Fitting a nanobody to a greasy patch on a bacterial Pleckstrin homology domain

Exposed leucines offer a binder something to bury, but their polar and charged neighbors need partners or access to water. That is the chemical problem at this site on a Pleckstrin homology domain-containing protein from Fructobacillus. The structures and outcomes here are all model predictions, and none has been checked by experiment.

Target sequence: MENRVYIQQNQLVVEPVGLNKLTTLKTHLIFPITHVAGASLDSGILADPKGLRAGGTHTANYWGGSFHQNNETTFYNVKANEIPVVIQLQNEKYDRLVLGVKNPEQLVQSINNQL

Starting nanobody: DVQLVESGGGLVHPGGSLRLSCAASGRTSSIDAMGWFRQAPGKDREFVAAIDRSEGSTYYADSVQGRFTISRDNDKNSVYLQMNSLKPEDTAVYYCAAVVAVRRGGGDTYSLYWGRGTQVTVSS

Modelled complex:
């Protein structure tokens, strides 16, 4: 589990866990829930992630931080062998988040029920 | 607050080795993780390696995997980077970084702290 993710006071809060604050260069990310367009599980999104690293980290089986591709910015904090939660955003610097979490199905349901 | 001081940089021939040290002082009991970044002239700062305090889990950038080893000494609040098989492209200023937890108002907050850096030069 690389992230703690929760909704509090109408905000989506994403906190990288432990050393993932270093590998992502983020102690937390906060978005108004009105800027969240939806959440889903997408195991295929990691098969061929493309883009320029902008302060992020890539290891053999891990993607962390901000990546730019096709005029979009994606925040990753996820291991290759996980089923990532993909959170689509609007009106934000990031167009989407790709996250490894403890209970991905429960998180997706929680987010989508608050939209 | 936390201060980080790097040491151990220098000039070395290709194929050589260096060991960097980073000593933390101040509120060191709140450090959750430490790591190393580097920045070559005209390039962006890049991640090198990190280690967490509790489990000793490590992460390495692909460019240094198998050549560099991060380790820690929690009693001295220090982290080390053993750099073997050094190459000219490893030339950079190496920065120590730490994640520090601060409990405020019933919740945790976190800050990133940076050292001033130490120069590593790999050259014939």
């Amino acid at each position: 589990m690389e992230n703690r993710v929760y909704i509090q006071q109408n905000q989506l809060v994403v906190e990288p866990v432990g050393l993932n604050k270093l590998t992502t260069l983020k102690t937390h990310l906060i978005f108004p829930i009105t800027h969240v367009a939806g959440a889903s599980l997408d195991s295929g999104i990691l098969a061929d992630p493309k883009g320029l690293r902008a302060g992020g980290t890539h290891t053999a089986n891990y993607w962390g931080g901000s990546f730019h591709q096709n005029n979009e910015t994606t925040f990753y904090n996820v291991k290759a062998n996980e089923i990532p939660v993909v959170i689509q955003l609007q009106n934000e610097k990031y167009d989407r988040l790709v996250l490894g979490v403890k209970n991905p199905e429960q998180l997706v349901q929680s987010i989508n029920n608050q939209l | 607050d936390v201060q980080l001081v790097e040491s151990g940089g220098g000039l070395v021939h290709p194929g050589g080795s260096l060991r960097l040290s980073c000593a933390a002082s101040g509120r060191t009991s709140s450090i959750d993780a430490m790591g190393w970044f580097r920045q070559a002239p005209g390039k962006d700062r890049e991640f090198v390696a990190a280690i967490d305090r509790s489990e000793g889990s490590t992460y390495y950038a692909d460019s240094v995997q198998g050549r560099f080893t991060i380790s820690r000494d929690n009693d001295k609040n220090s982290v080390y980077l053993q750099m073997n098989s050094l190459k000219p492209e490893d030339t950079a200023v190496y920065y120590c970084a730490a994640v520090v937890a601060v409990r405020r108002g019933g919740g945790d907050t976190y800050s990133l702290y940076w050292g001033r850096g130490t120069q590593v030069t790999v050259s014939s």

Numbering runs sequentially along each chain, not by an antibody scheme. At the start, the binder's Ala33, Asp52 and Tyr59 meet target Leu19, while its framework residues Phe37, Phe47 and Trp114 cover target Leu22, Thr23, Leu25 and Thr57. CDR3 lies against target Lys21 and its neighbors. Each round alters the best design so far and is compared with it.

Problem: What does changing valine 99 to tryptophan do in CDR3?

Solution: It is computed to be strongly unfavorable. Val99 packs against target Lys21 and Leu22, whereas the variant has no reliable placement. The bulky indole probably does not fit.

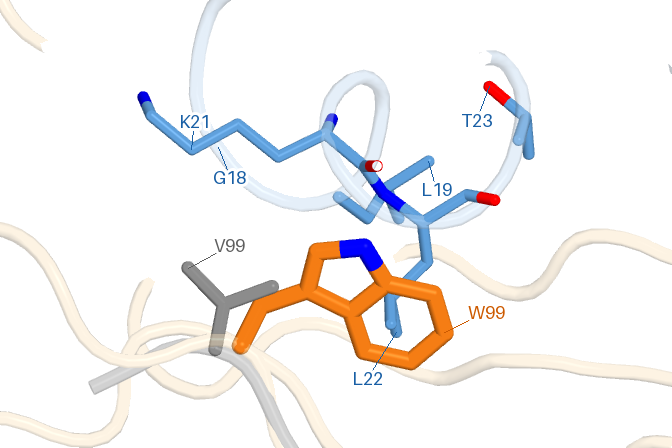
Valine 99 to tryptophan, overlaid on the earlier pose near target Lys21 and Leu22, with the old side chain gray, the new orange and target residues blue. These views use one predicted model apiece and draw its polar contacts as dashes; the discussion ignores those that don't recur across predictions.

Problem: How does isoleucine 51 to tyrosine fare in CDR2?

Solution: The computed effect is unfavorable. Both side chains only graze target Leu19, and binder Glu46 gains a salt bridge to target Arg53. These contacts do not explain the decline.

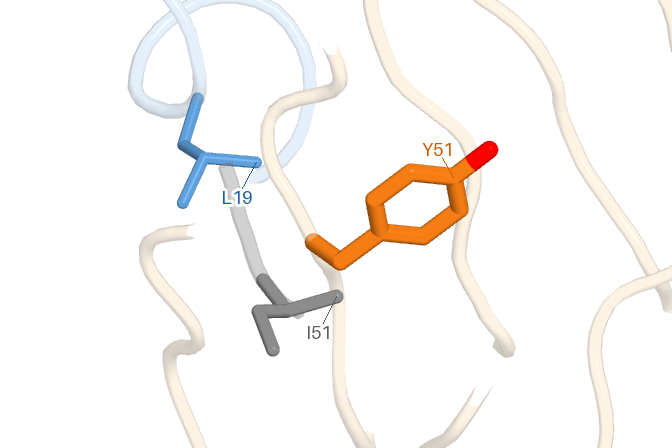
Isoleucine 51 to tyrosine, beside target Leu19.

Problem: What follows from tyrosine 59 to alanine in CDR2 with tyrosine 110 to tryptophan in CDR3?

Solution: The pair is computed to be about neutral and is not kept. Tyr59 rests on target Leu19, Thr23 and Tyr62, but alanine just brushes the first two. Trp110 retains tyrosine's contacts with target Glu15, Lys21 and Thr27 and adds His28. A loss and a gain may cancel.

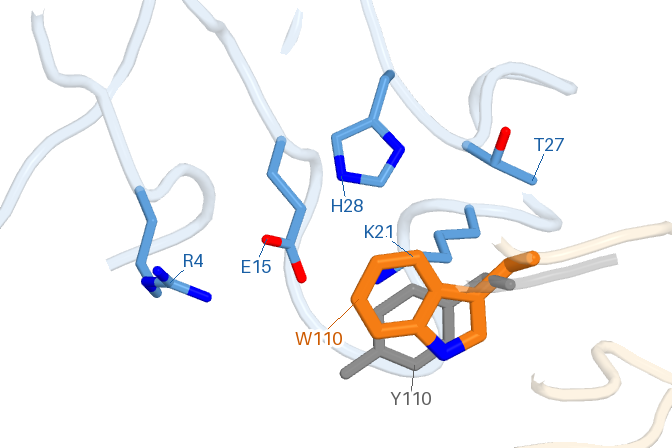
Tyrosine 110 to tryptophan, near target Glu15, Lys21, Thr27 and His28.

Problem: What about alanine 33 to glycine with glycine 35 to arginine, both in CDR1?

Solution: Together they are computed to be very unfavorable. Ala33 sits against target Leu19 and Gly35 skims Leu22, but the variant's position is uncertain. Removing a methyl group could hurt, as could forcing a long, charged side chain toward a leucine.

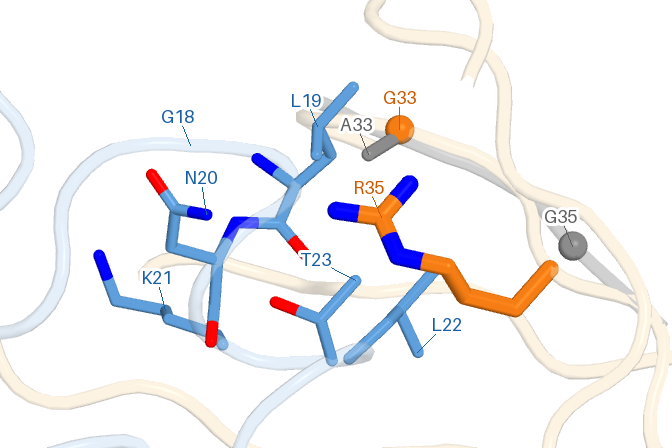
Alanine 33 to glycine and glycine 35 to arginine, overlaid on the earlier pose near target Leu19 and Leu22.

Problem: How does CDR3 respond to changing serine 111 to tyrosine?

Solution: This substitution is computed to be unfavorable. Tyrosine, like serine, hardly reaches target Thr27, while binder Ala33 and Tyr59 lose their packing on target Leu19. The ring may shift the binder without offering anything in return.

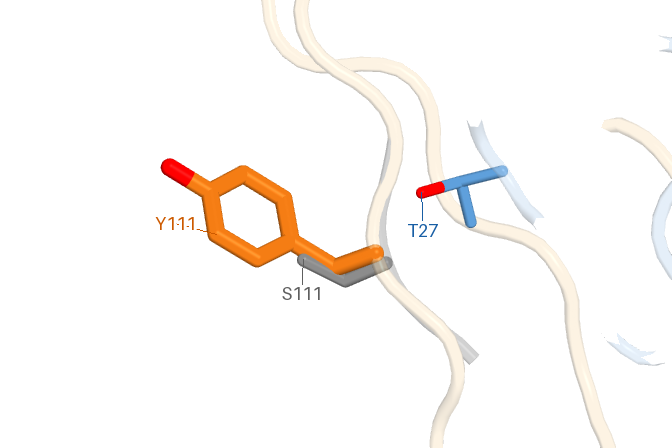
Serine 111 to tyrosine, beside target Thr27.

Problem: What happens on changing tyrosine 110 to valine?

Solution: The result is computed to be sharply unfavorable. Tyrosine spans target Glu15, Lys21 and Thr27, and with valine no dependable arrangement emerges. A short side chain likely cannot replace a broad ring lying along lysine's carbon chain.

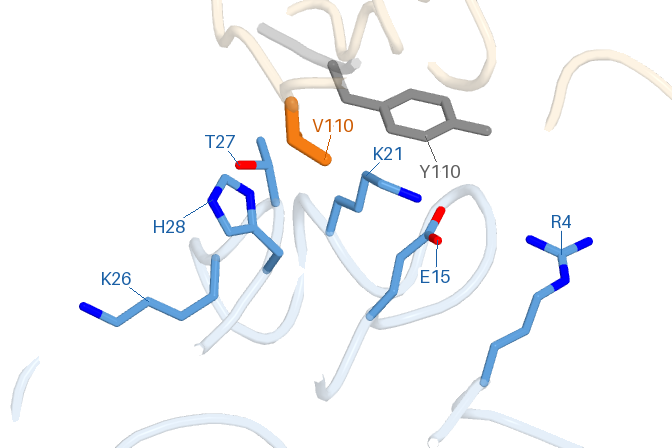
Tyrosine 110 to valine, overlaid on the earlier pose near target Glu15, Lys21 and Thr27.

Problem: How does valine 99 to aspartate play out beside target Lys21?

Solution: It is computed to be highly unfavorable, and the complex is no longer clearly defined. Aspartate could in principle pair with the lysine, but valine also touches target Leu22, where burying a charge is probably costly.

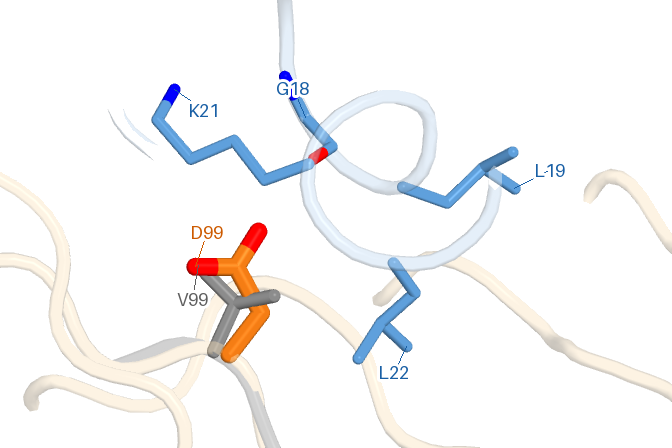
Valine 99 to aspartate, overlaid on the earlier pose near target Lys21 and Leu22.

Problem: What comes of alanine 97 to tryptophan with valine 99 to alanine in CDR3?

Solution: The combination is computed to be strongly unfavorable. Ala97 lightly touches target Leu22 and Val99 packs on it, while the variant has no trustworthy pose. Crowding at 97, a gap at 99 or both could be responsible.

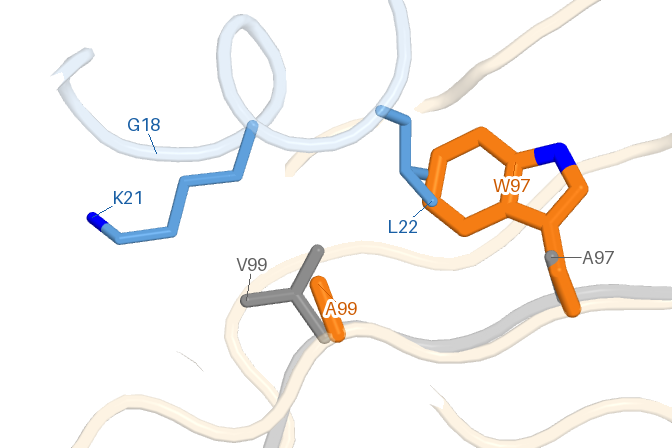
Alanine 97 to tryptophan and valine 99 to alanine, overlaid on the earlier pose near target Lys21 and Leu22.

Problem: And isoleucine 51 to tryptophan with valine 99 to glutamine?

Solution: This pairing is computed to be very unfavorable, with no firm placement. Ile51 only skirts target Leu19, and glutamine brings a polar amide where valine meets target Lys21 and Leu22. Either substitution may hurt, though every replacement of Val99 so far is consistent with a need for a compact, branched hydrocarbon.

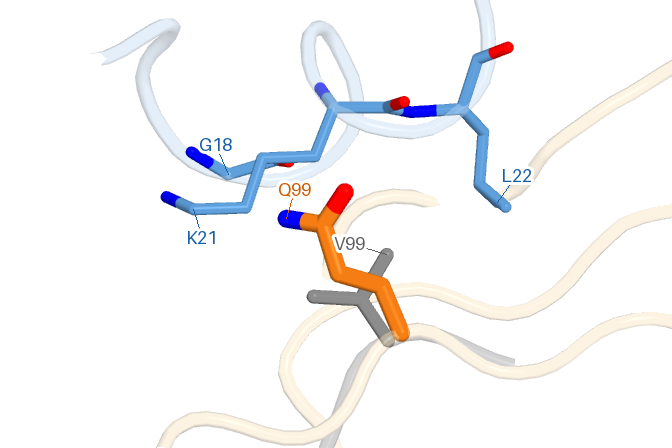
Valine 99 to glutamine, overlaid on the earlier pose near target Lys21 and Leu22.

Problem: What is the effect of aspartate 52 to serine in CDR2 with leucine 112 to threonine in CDR3?

Solution: They are computed to be unfavorable, leaving the pose in doubt. Asp52 lies against target Leu19, and Leu112 against target Leu25 and Thr27. Both replacements are smaller and threonine is more polar than leucine, so lost packing is plausible.

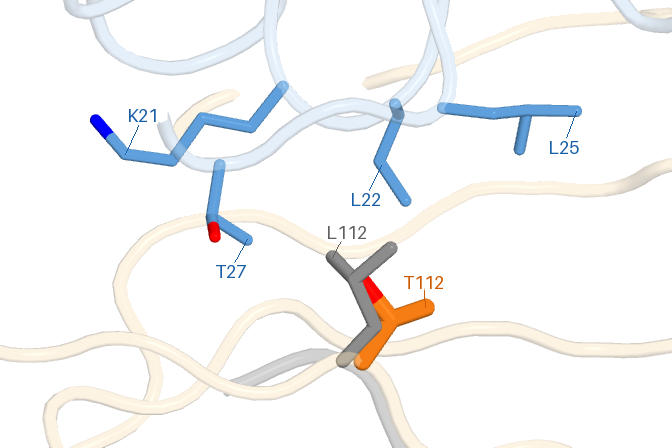
Leucine 112 to threonine, near target Leu22, Leu25 and Thr27.

Problem: How about aspartate 32 to glutamate in CDR1 with leucine 112 to isoleucine?

Solution: The two are computed to be favorable, and both enter the best design so far. Ile112 keeps leucine's contacts with target Leu25 and Thr27 and adds Leu22, while neither acid at 32 makes a steady contact at this stage. Isoleucine's branching may suit the leucine patch, but neither substitution is tried alone.

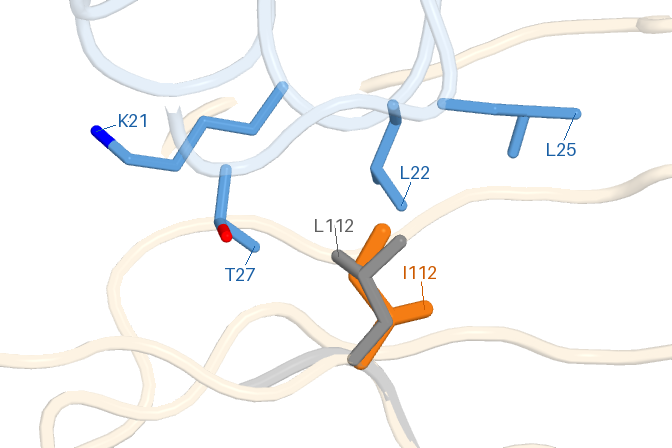
Leucine 112 to isoleucine, near target Leu22, Leu25 and Thr27.

Problem: What do tyrosine 110 to leucine and serine 111 to glutamine bring?

Solution: Their computed effect is strongly unfavorable. Tyr110 now packs on target Lys21 and Thr27, with Ser111 grazing Thr27, and the variant cannot be placed with confidence. Glutamine may contribute, but the earlier valine and tryptophan results also suggest that position 110 prefers an aromatic ring.

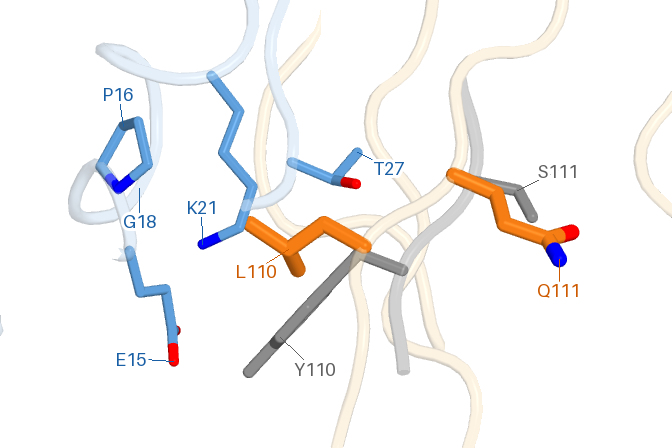
Tyrosine 110 to leucine and serine 111 to glutamine, overlaid on the earlier pose near target Lys21 and Thr27.

Problem: Where does alanine 50 to tyrosine in CDR2, with serine 111 to glycine, lead?

Solution: The pair is computed to be highly unfavorable, and its docking is unresolved. Ala50 just reaches target Leu19 and Leu22, so a ring there may collide with them. Glycine could also loosen CDR3 beside target Thr27.

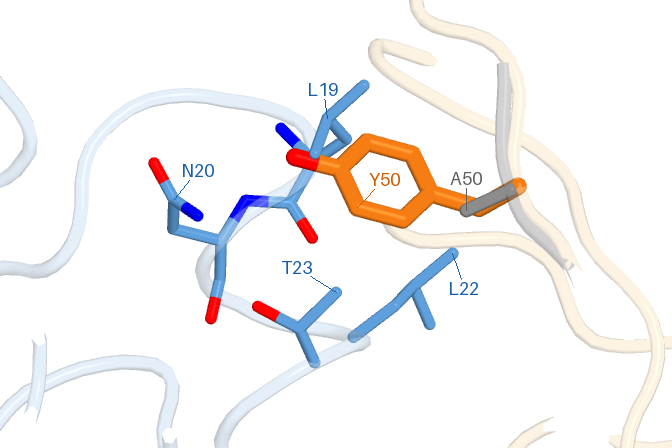
Alanine 50 to tyrosine, overlaid on the earlier pose near target Leu19 and Leu22.

Problem: How do aspartate 52 to asparagine and serine 57 to valine fare in CDR2?

Solution: They are computed to be very unfavorable. Asp52 packs on target Leu19 and Ser57 brushes it, but the variant has no convincing pose. Less polar groups would seem to suit a leucine, so the contacts leave this unexplained.

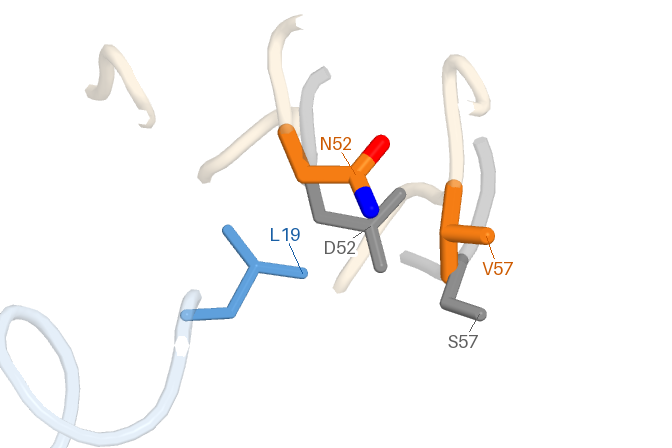
Aspartate 52 to asparagine and serine 57 to valine, beside target Leu19.

Problem: What does tyrosine 59 to phenylalanine do?

Solution: It is computed to be favorable and is carried forward. The ring still meets target Leu19, Thr23 and Tyr62 and adds target Thr59, although binder Asp52 stops packing on Leu19. Without its hydroxyl, the ring may settle more comfortably into this surface.

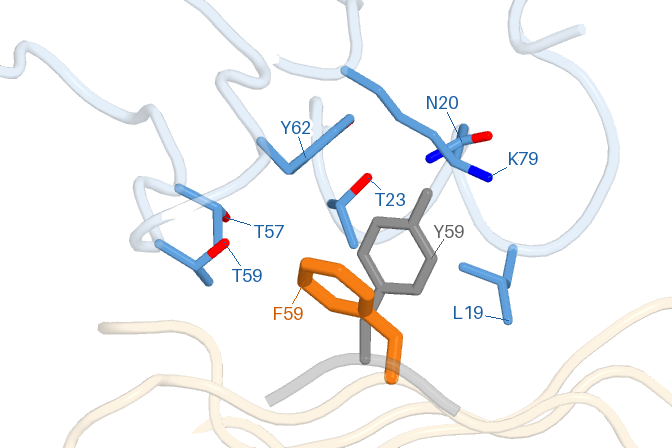
Tyrosine 59 to phenylalanine, near target Leu19, Thr23, Thr59 and Tyr62.

Problem: What about valine 102 to threonine in CDR3?

Solution: It is computed to make little difference, so valine stays. Neither side chain touches the target consistently, which probably explains why trading a methyl for a hydroxyl goes unnoticed.

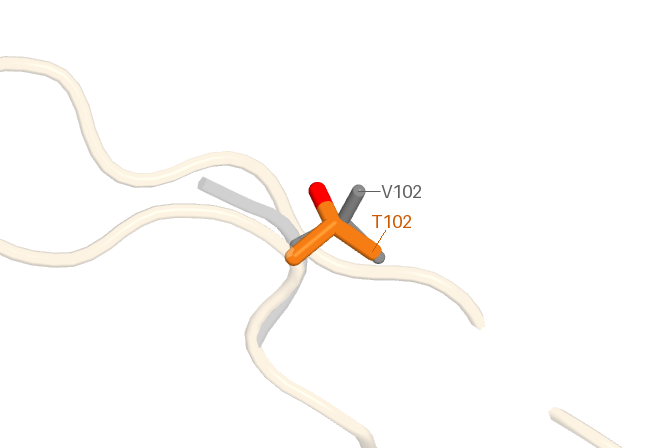
Valine 102 to threonine, with no target residue close enough to draw.

Problem: What follows from arginine 53 to tryptophan with glutamate 55 to aspartate in CDR2?

Solution: Both are kept, as the pair is computed to be favorable. Neither position makes a steady target contact before or after, but binder Ala50 now packs on target Leu19. An indirect adjustment of the loop is possible, and the credit cannot be divided.

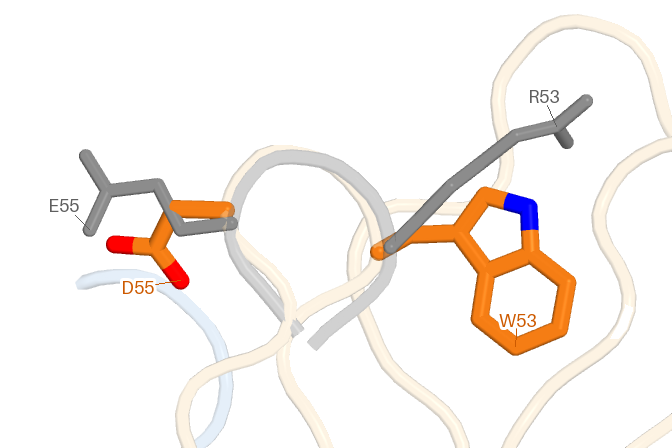
Arginine 53 to tryptophan and glutamate 55 to aspartate, with no target residue close enough to draw.

The best design overall carries Glu32, Trp53, Asp55, Phe59 and Ile112. It is computed to be far more favorable than the start, with a confidently modelled interface. Here binder Glu32 packs on target Gly18 and forms a salt bridge with Lys21, though it also sits near the like-charged Glu15.

Final nanobody: DVQLVESGGGLVHPGGSLRLSCAASGRTSSIEAMGWFRQAPGKDREFVAAIDWSDGSTFYADSVQGRFTISRDNDKNSVYLQMNSLKPEDTAVYYCAAVVAVRRGGGDTYSIYWGRGTQVTVSS

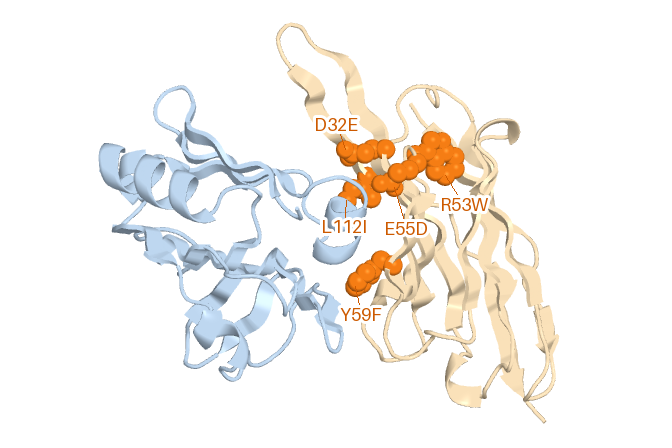
The final complex, with the target pale blue, the binder pale orange and side chains that differ from the start as orange spheres.

For this target, the predictions favor a closely fitted, hydrophobic cover for its leucines. Target Leu19 takes the binder's small Ala33 and Ala50 and the ring of Phe59. Target Leu22 and Leu25 are shared among binder Phe37, Val99, Ile112 and Trp114. Binder Phe47 covers target Thr23 and Thr57, and binder Asp62 hydrogen bonds to the backbone of target Ala60, though these framework positions are never varied.

The best-supported preferences are valine at 99, an aromatic ring at 110 against target Lys21, and phenylalanine over tyrosine at 59. The predictions weigh against bulk or charge at 99 and tyrosine at 51 or 111. Less certainly, since these substitutions come in pairs, they favor isoleucine at 112 and disfavor replacing Asp52 or putting large side chains at 35, 50 and 97.